Side-chain edits in a minibinder designed against a PilZ domain-containing protein

The target was a PilZ domain-containing protein from Desulfobacterales.

Target sequence: MEKNKRRFTRIPFKVGARIDIKDQSYTVNEIFNLSIGGCLLPVSEKLKTGIKCLVRITLSEINDNIGVWVEGEVVRSENNLTAVKFTKIDPDSLFHLQNIIRYNAPDSIAIEEEIESHPGII

Starting minibinder: MRIKVERLSRDSWAAYIEFETDDGPMVLYIRGRSREEVIARAERFLRRIFGFTSDEEFDRIEYEYED

Predicted structure:
């Protein structure tokens, strides 16, 4: 049996991001629960569930061509938060998204679990 | 793994690789100028991004061509 591959981690990520729906655009400065398969965006407008969207994460203030472009679907929009399930992505965007998750996640989760399990060990 | 391959126009082809995430299935979308090019790109990205390394992994790919 193959060893379990690490499942995709969900992280908070302080970055400029944008969600495009038809002719409307909503800009945010932080993404919550970012994973390979989705995210939670602090968009104040209530968006219709099931609507297709494009999520853009800009990784360079100088070069707008460096980033993540991922198609998604709104699965929940309430309380000034919009949950998006990612549905389609190009290879360069997937590479960048994987690196965002890998770079920002593993130590924080391991440290939290260790503290919760052994509160006196640091 | 299943890869769908379709022709978009005379000189434009696409491959779609479905993969699983914790939030459900997702599609990697790859463009190329010919069927052969888009398949080659798809297999390169499987190696680079998904870590495919063995001939057995590539032999298990199920290609579904345009209709």
């Amino acid at each position: 049996m193959e060893k379990n591959k690490r499942r995709f981690t969900r992280i908070p990520f302080k970055v400029g991001a944008r969600i495009d729906i038809k002719d409307q655009s909503y800009t945010v400065n932080e993404i919550f629960n970012l994973s390979i398969g989705g995210c939670l965006l602090p968009v104040s407008e209530k968006l219709k569930t099931g609507i297709k969207c494009l999520v853009r994460i800009t990784l360079s203030e100088i070069n707008d061509n460096i980033g993540v472009w991922v198609e998604g679907e709104v699965v929940r929009s309430e309380n000034n938060l919009t949950a998006v399930k990612f549905t389609k992505i190009d290879p360069d965007s997937l590479f960048h998204l994987q690196n965002i998750i890998r770079y920002n996640a593993p130590d924080s989760i391991a440290i939290e679990e260790e503290i919760e399990s052994h509160p006196g060990i640091i | 793994m299943r890869i769908k391959v379709e022709r978009l126009s005379r000189d434009s082809w696409a491959a779609y690789i479905e993969f699983e995430t914790d939030d459900g299935p997702m599609v990697l979308y790859i463009r190329g100028r010919s069927r052969e090019e888009v398949i080659a790109r798809a297999e390169r990205f499987l190696r680079r991004i998904f870590g495919f390394t063995s001939d057995e992994e590539f032999d298990r790919i199920e290609y579904e061509y345009e209709d």

All structures and binding outcomes described here were predicted by computer rather than measured.

D22E/L28F was a probable impairment relative to the starting design, the first parent. In that parent, the binder's loop residue D22 formed a salt bridge with target R7, while L28, on the third strand, lay against target I89, D90, P91 and L94. The variant could not be placed reliably on the target, so the longer acid and the bulkier ring could not be judged separately.

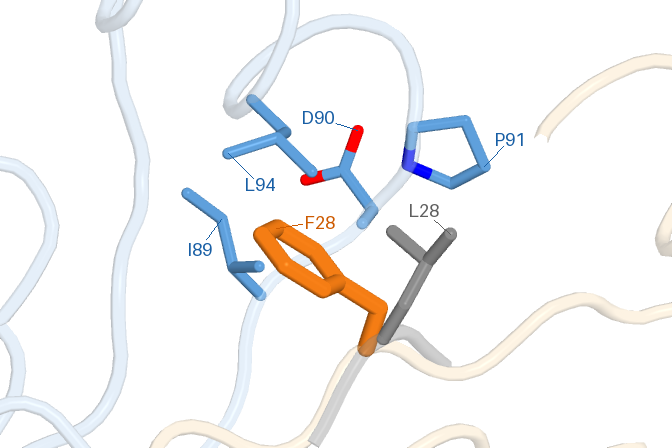
L28F laid onto the parent's pose near target I89, D90, P91 and L94, with the old side chain gray, the new one orange and target residues blue. These views use one predicted model apiece and draw its polar contacts as dashes; the description keeps to bonds found in a majority of the models.

Variant D23E showed a large gain in predicted affinity and became the parent. Both the old and the new loop residue formed a salt bridge with target R10 and rested against target G37. Glutamate keeps the charge and adds one methylene, which may have let it reach the arginine with less strain, although the unchanged contacts did not explain the size of the gain.

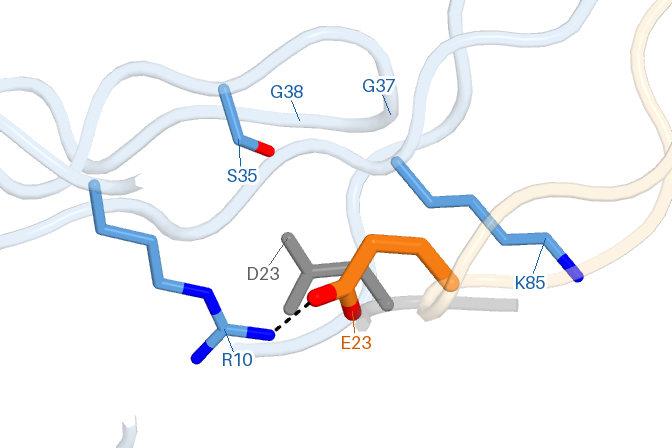
D23E with target R10, S35, G37, G38 and K85.

The F19M/L28H variant was expected to bind far less tightly than the parent. Binder F19, on the second strand, had only grazed target I36 and I89, whereas L28 sat in the largely nonpolar patch running from target I89 to L94. No dependable binding arrangement emerged. A polar histidine ring plausibly suited that patch poorly, but the methionine may also have contributed.

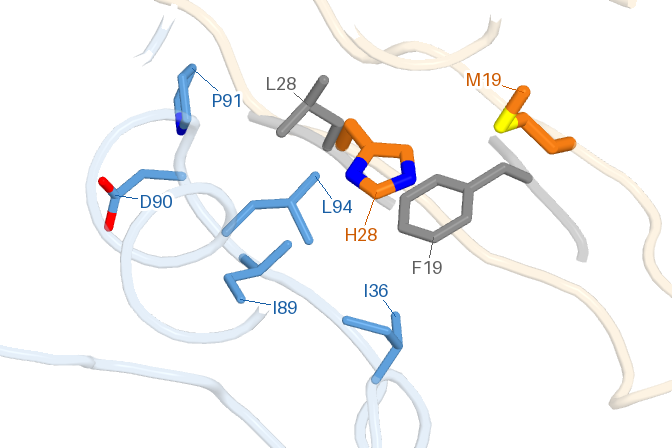
F19M/L28H laid onto the parent's pose near target I36, I89, D90, P91 and L94.

D22V/E23S/L28I was a probable impairment, and a large one. The edits removed both acids from the binder loop, where D22 had touched target R6 and E23 had paired with target R10, and moved the branch point of side chain 28 nearer the backbone. The complex was too uncertain to interpret, and either lost charge or altered packing could have been responsible.

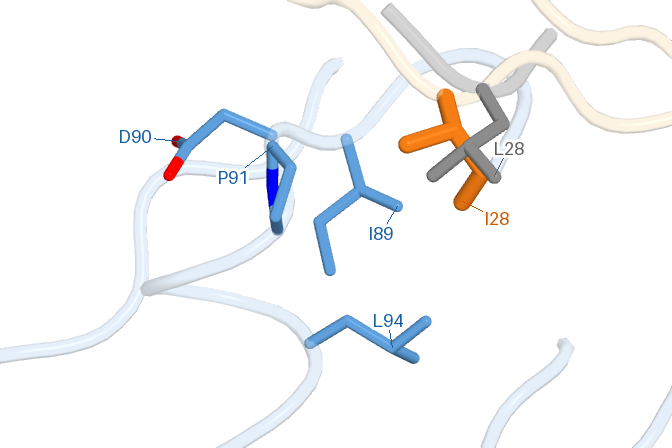
L28I near target I89, D90, P91 and L94.

Variant L28F, now made alone, showed a large loss in predicted affinity. The leucine had fitted against target I89, D90, P91 and L94, and with phenylalanine the binder had no credible placement. Since both residues are hydrophobic, the result suggested that this site selected for size and shape, with little room for a rigid aromatic ring.

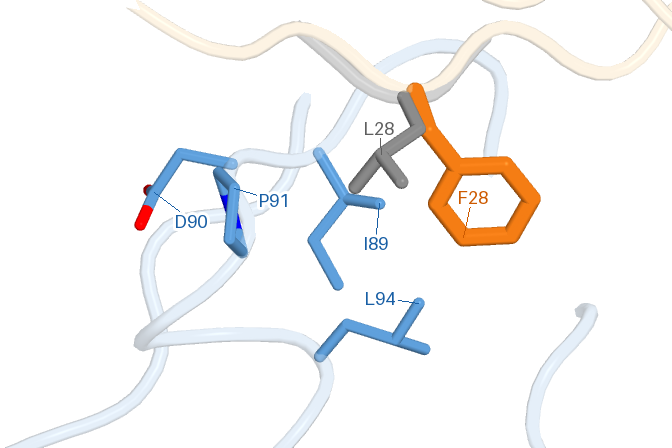
L28F laid onto the parent's pose near target I89, D90, P91 and L94.

The V27A variant was expected to bind less tightly than the parent. Binder residue 27 kept its backbone hydrogen bonds with target T87 and I89, which joined the binder's third strand to a target strand, but lost its contact with target K88. Valine probably helped by covering the lysine's aliphatic stem and by favoring an extended backbone more than alanine does.

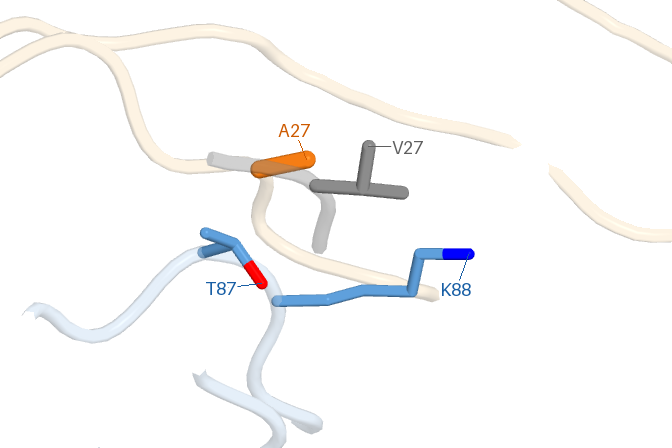
V27A with target T87 and K88.

T21N/L28Y probably impaired binding severely. Binder T21 had lain against target G37 from the acidic loop, and L28 against the patch around target P91 and L94. The variant's position on the target was unresolved. Tyrosine presumably met the same difficulty as phenylalanine, although the asparagine's effect could not be separated from it.

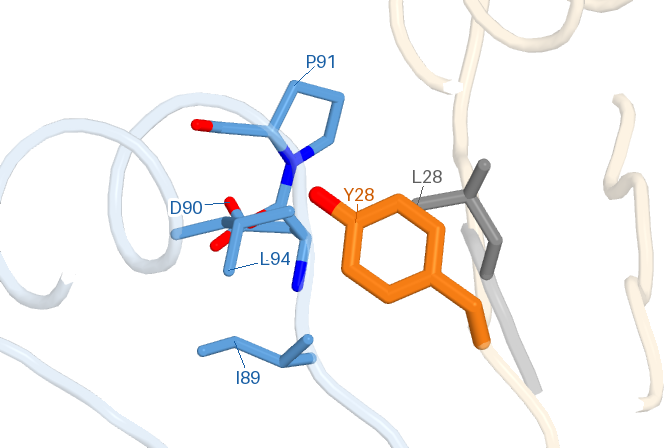
L28Y near target I89, D90, P91 and L94.

Variant I49P showed essentially no change in predicted affinity and was not kept. The isoleucine, in the binder's first helix, had touched target L94. Proline made no consistent contact, but binder F45 now met L94 instead. That replacement may explain why a residue that usually disturbs helices was tolerated.

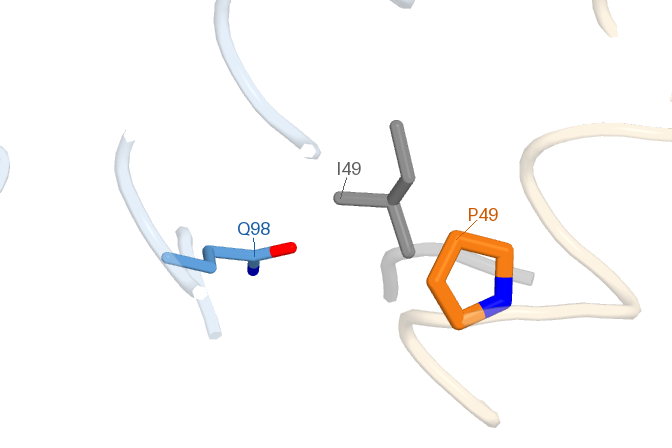
I49P near target Q98, with the old binder laid onto the new pose.

The E23Y/I30V/T53L variant was expected to bind less tightly than the parent. Tyrosine 23 lay against target G37, G38 and K85 but gave up the salt bridge with target R10. The shorter valine at strand position 30 almost lost touch with target P91, and loop position 53 stayed clear of the target. Binder F50 gained contact with target L94, yet the new packing apparently did not offset the losses.

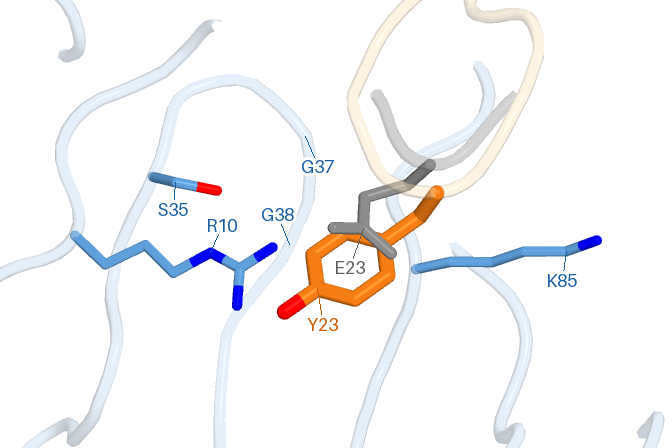
E23Y with target R10, S35, G37, G38 and K85.

R48Q was a probable impairment. Neither the arginine nor the glutamine, in the binder's first helix, made a persistent contact with the target, so the contacts did not explain the result. Removing the positive charge may have altered longer-range electrostatics or the helix itself.

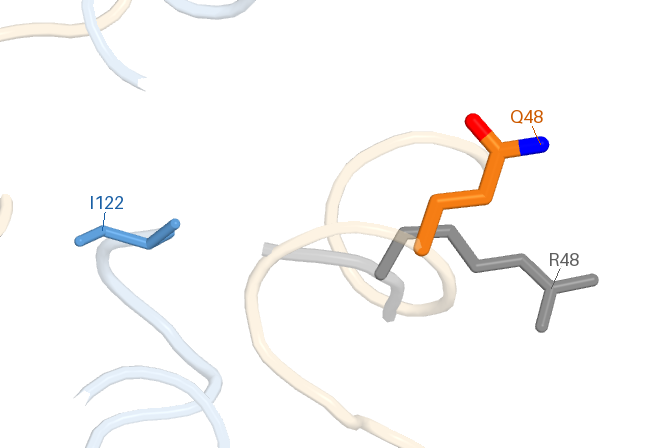
R48Q with target I122.

Variant F19N/L28I/Y29M showed a large loss in predicted affinity. In the parent, binder F19 brushed target I36 and I89, L28 occupied its nonpolar patch, and Y29 lay along target K88 while hydrogen bonding through its backbone to I89. No trustworthy complex was obtained. This design shared L28I with an earlier severe loss, casting suspicion on isoleucine without isolating it.

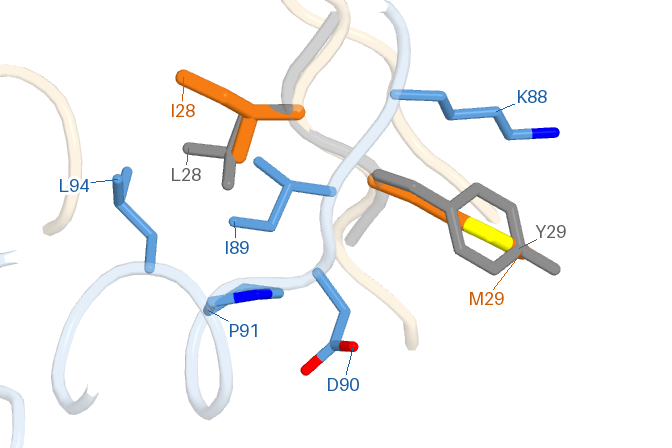
L28I/Y29M laid onto the parent's pose near target K88, I89, D90, P91 and L94.

The I17V/I49N variant was expected to bind more tightly, and it became the parent. Binder position 17, on the second strand, had no lasting target contact in either form. At position 49, contact with target L94 gave way to a hydrogen bond with target Q98, a natural polar partner for asparagine. Binder D22, M26 and F45 gained contacts with target F8, I36 and L94, respectively, while I30 and F45 left target P91. The hydrogen bond was a plausible contributor, but neither edit was tested alone.

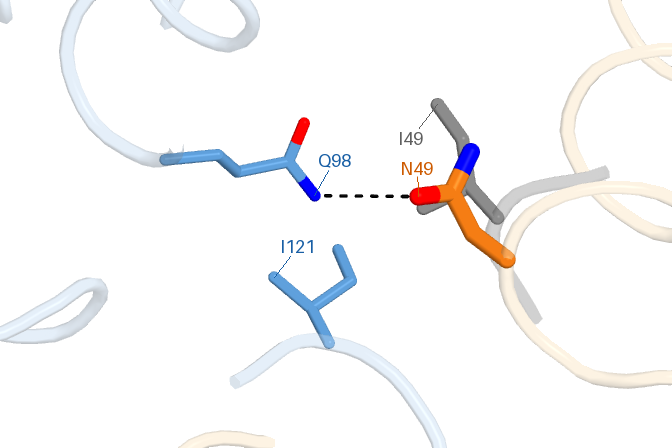
I49N with target Q98 and I121, the old binder laid onto the new pose.

V27H/R41Y/F50V was a probable impairment of large size. Histidine 27 kept the strand pairing but lost contact with target K88. In the first helix, tyrosine 41 settled against target P91, which arginine had only skimmed, while valine 50 no longer reached target G120 and I121 as phenylalanine had. Binder M26 also lost target I36, and N49 its bond to target Q98. These scattered losses seemingly outweighed the tyrosine's contact.

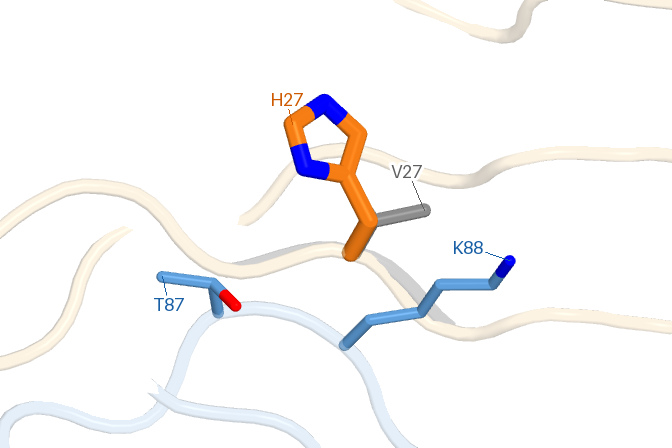
V27H with target T87 and K88.

Variant Y16F/D22N showed a loss in predicted affinity. Binder position 16, on the second strand, remained in marginal contact with target K88. Asparagine 22 touched target R7 and F8 but lacked the aspartate's hydrogen bond to the F8 backbone. A neutral amide is a weaker acceptor than a carboxylate and less suited to an arginine-rich loop, although the missing tyrosine hydroxyl could also have mattered.

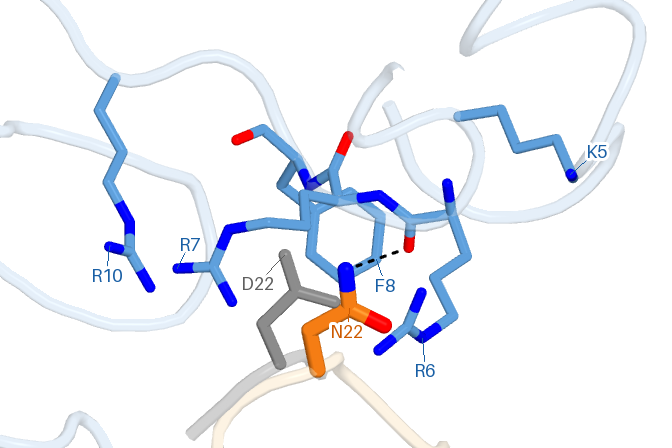
D22N with target K5, R6, R7, F8 and R10.

The T21Y variant was expected to bind far less tightly than the parent. The binder's threonine had nestled against target F8 and G37, and its replacement left no convincing bound arrangement. Because glycine lets a partner approach the backbone closely, the likeliest reading was that tyrosine was too large for the space.

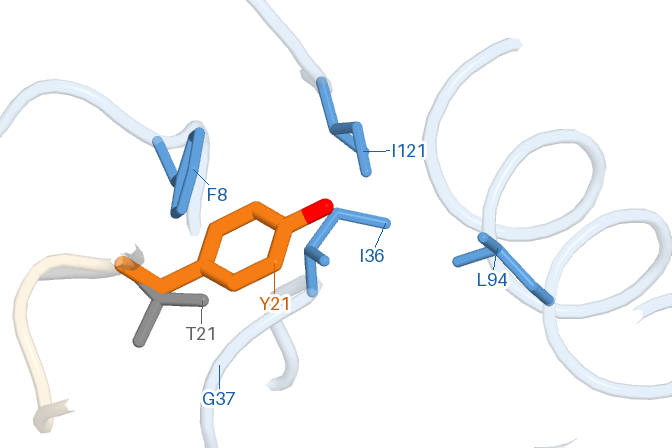
T21Y laid onto the parent's pose near target F8, I36, G37, L94 and I121.

Y29E/F45N/Y65F was a probable improvement and became the parent. Glutamate 29 preserved the backbone bond to target I89 and the contact with target K88, and added a salt bridge to that lysine. Helix position 45 moved from target L94 to P91, while position 65, on the fourth strand, stayed off the interface. Binder I30 regained P91 and M26 lost target I36. Binder R48 now hydrogen bonded to the P91 backbone and paired with target D92. The new charge pairs offered a reasonable explanation, though no single edit could be credited.

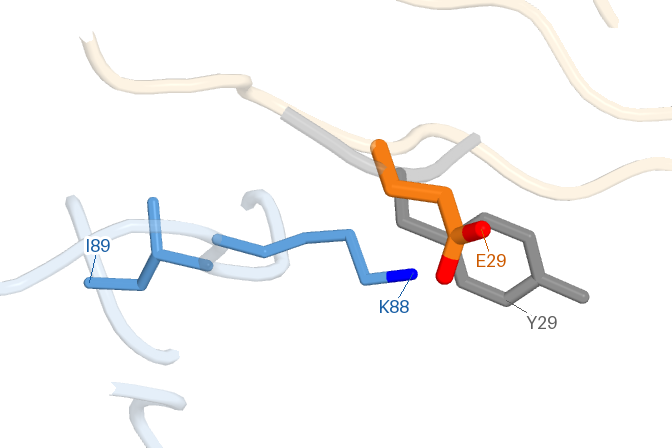
Y29E with target K88 and I89.

Variant S12R/F52A showed a loss in predicted affinity. Binder position 12, on the second strand, was out of contact before and after. Loop residue F52 had covered target H118 and I121, whereas alanine only grazed target E116. Binder R48 also lost its backbone bond to target P91 and its contact with F95, and N49 lost target L94. Removing the ring may have loosened the neighboring helix, although S12R could not be excluded.

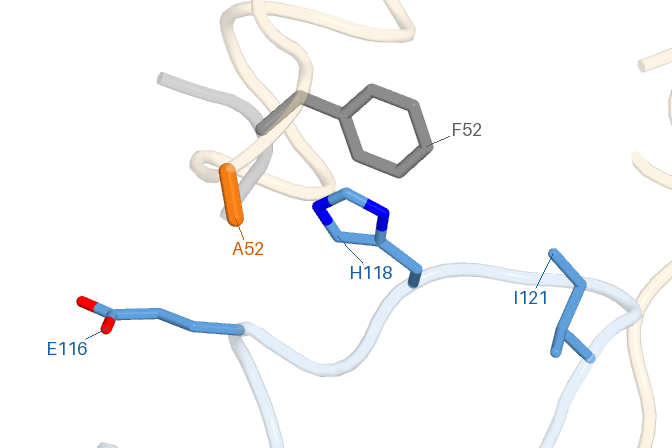
F52A with target E116, H118 and I121.

The T53I variant was expected to bind less tightly than the parent. Threonine in this binder loop had made no regular contact, while isoleucine reached target I122. The added contact did not account for the loss, which may instead have reflected a role for the threonine hydroxyl in the binder's own structure.

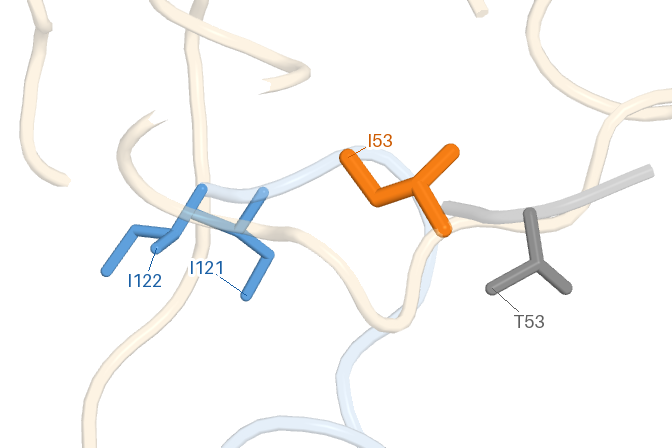
T53I with target I121 and I122.

F19H/M26E/R48S probably impaired binding severely. Binder F19 had touched target G120, M26 on the third strand had lain across target F86, T87 and I89, and R48 had engaged target P91, D92 and F95. The variant had no well-defined position on the target. Placing a charge against nonpolar residues and removing the arginine's salt bridge were both plausible causes, and the histidine's share was unknown.

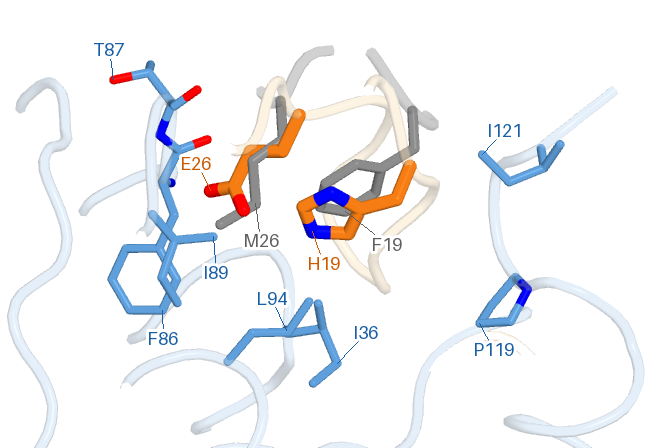
F19H/M26E laid onto the parent's pose near target I36, F86, T87, I89, L94, P119 and I121.

The best design overall carried I17V/D23E/Y29E/F45N/I49N/Y65F. It was predicted to bind far better than the starting design, with a confidently modelled interface.

Final minibinder: MRIKVERLSRDSWAAYVEFETDEGPMVLEIRGRSREEVIARAERNLRRNFGFTSDEEFDRIEYEFED

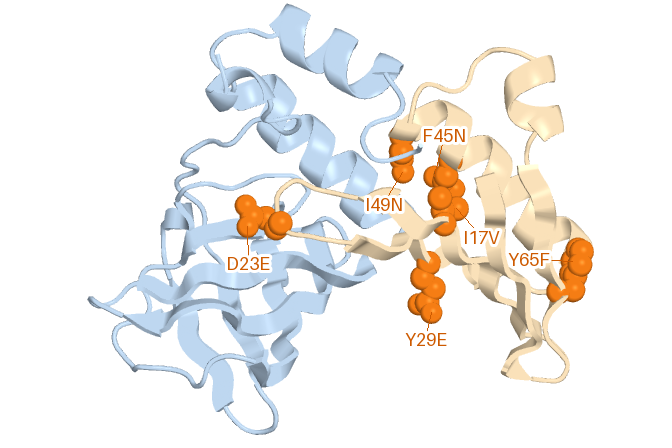
The final complex, with the target pale blue, the binder pale orange and side chains that differ from the start as orange spheres.

The predictions favored a binder built around a strand paired with target T87 and I89 through the backbones of residues 27 and 29. Along that strand they favored valine at 27, an acid at 29 facing target K88, and nonpolar side chains at 26 and 30. Leucine at 28, against target I89, P91 and L94, appeared especially hard to replace: every design that changed it fared worse, although only phenylalanine was tested alone.

In the adjoining binder loop, the predictions favored a small residue at 21, aspartate at 22 beside the backbone of target R7 and F8, and glutamate at 23 opposite target R10, the clearest gain from a single edit. The first helix accommodated asparagine at 45 and 49 and favored arginine at 48, which ultimately paired with target D92. Phenylalanines at 50 and 52 covered target H118 and I121, and designs that shrank either lost predicted affinity. The changes to avoid, on these predictions, were aromatic bulk at 21 or 28 and, less certainly, neutralizing the acidic loop or adding hydrophobic bulk at 53.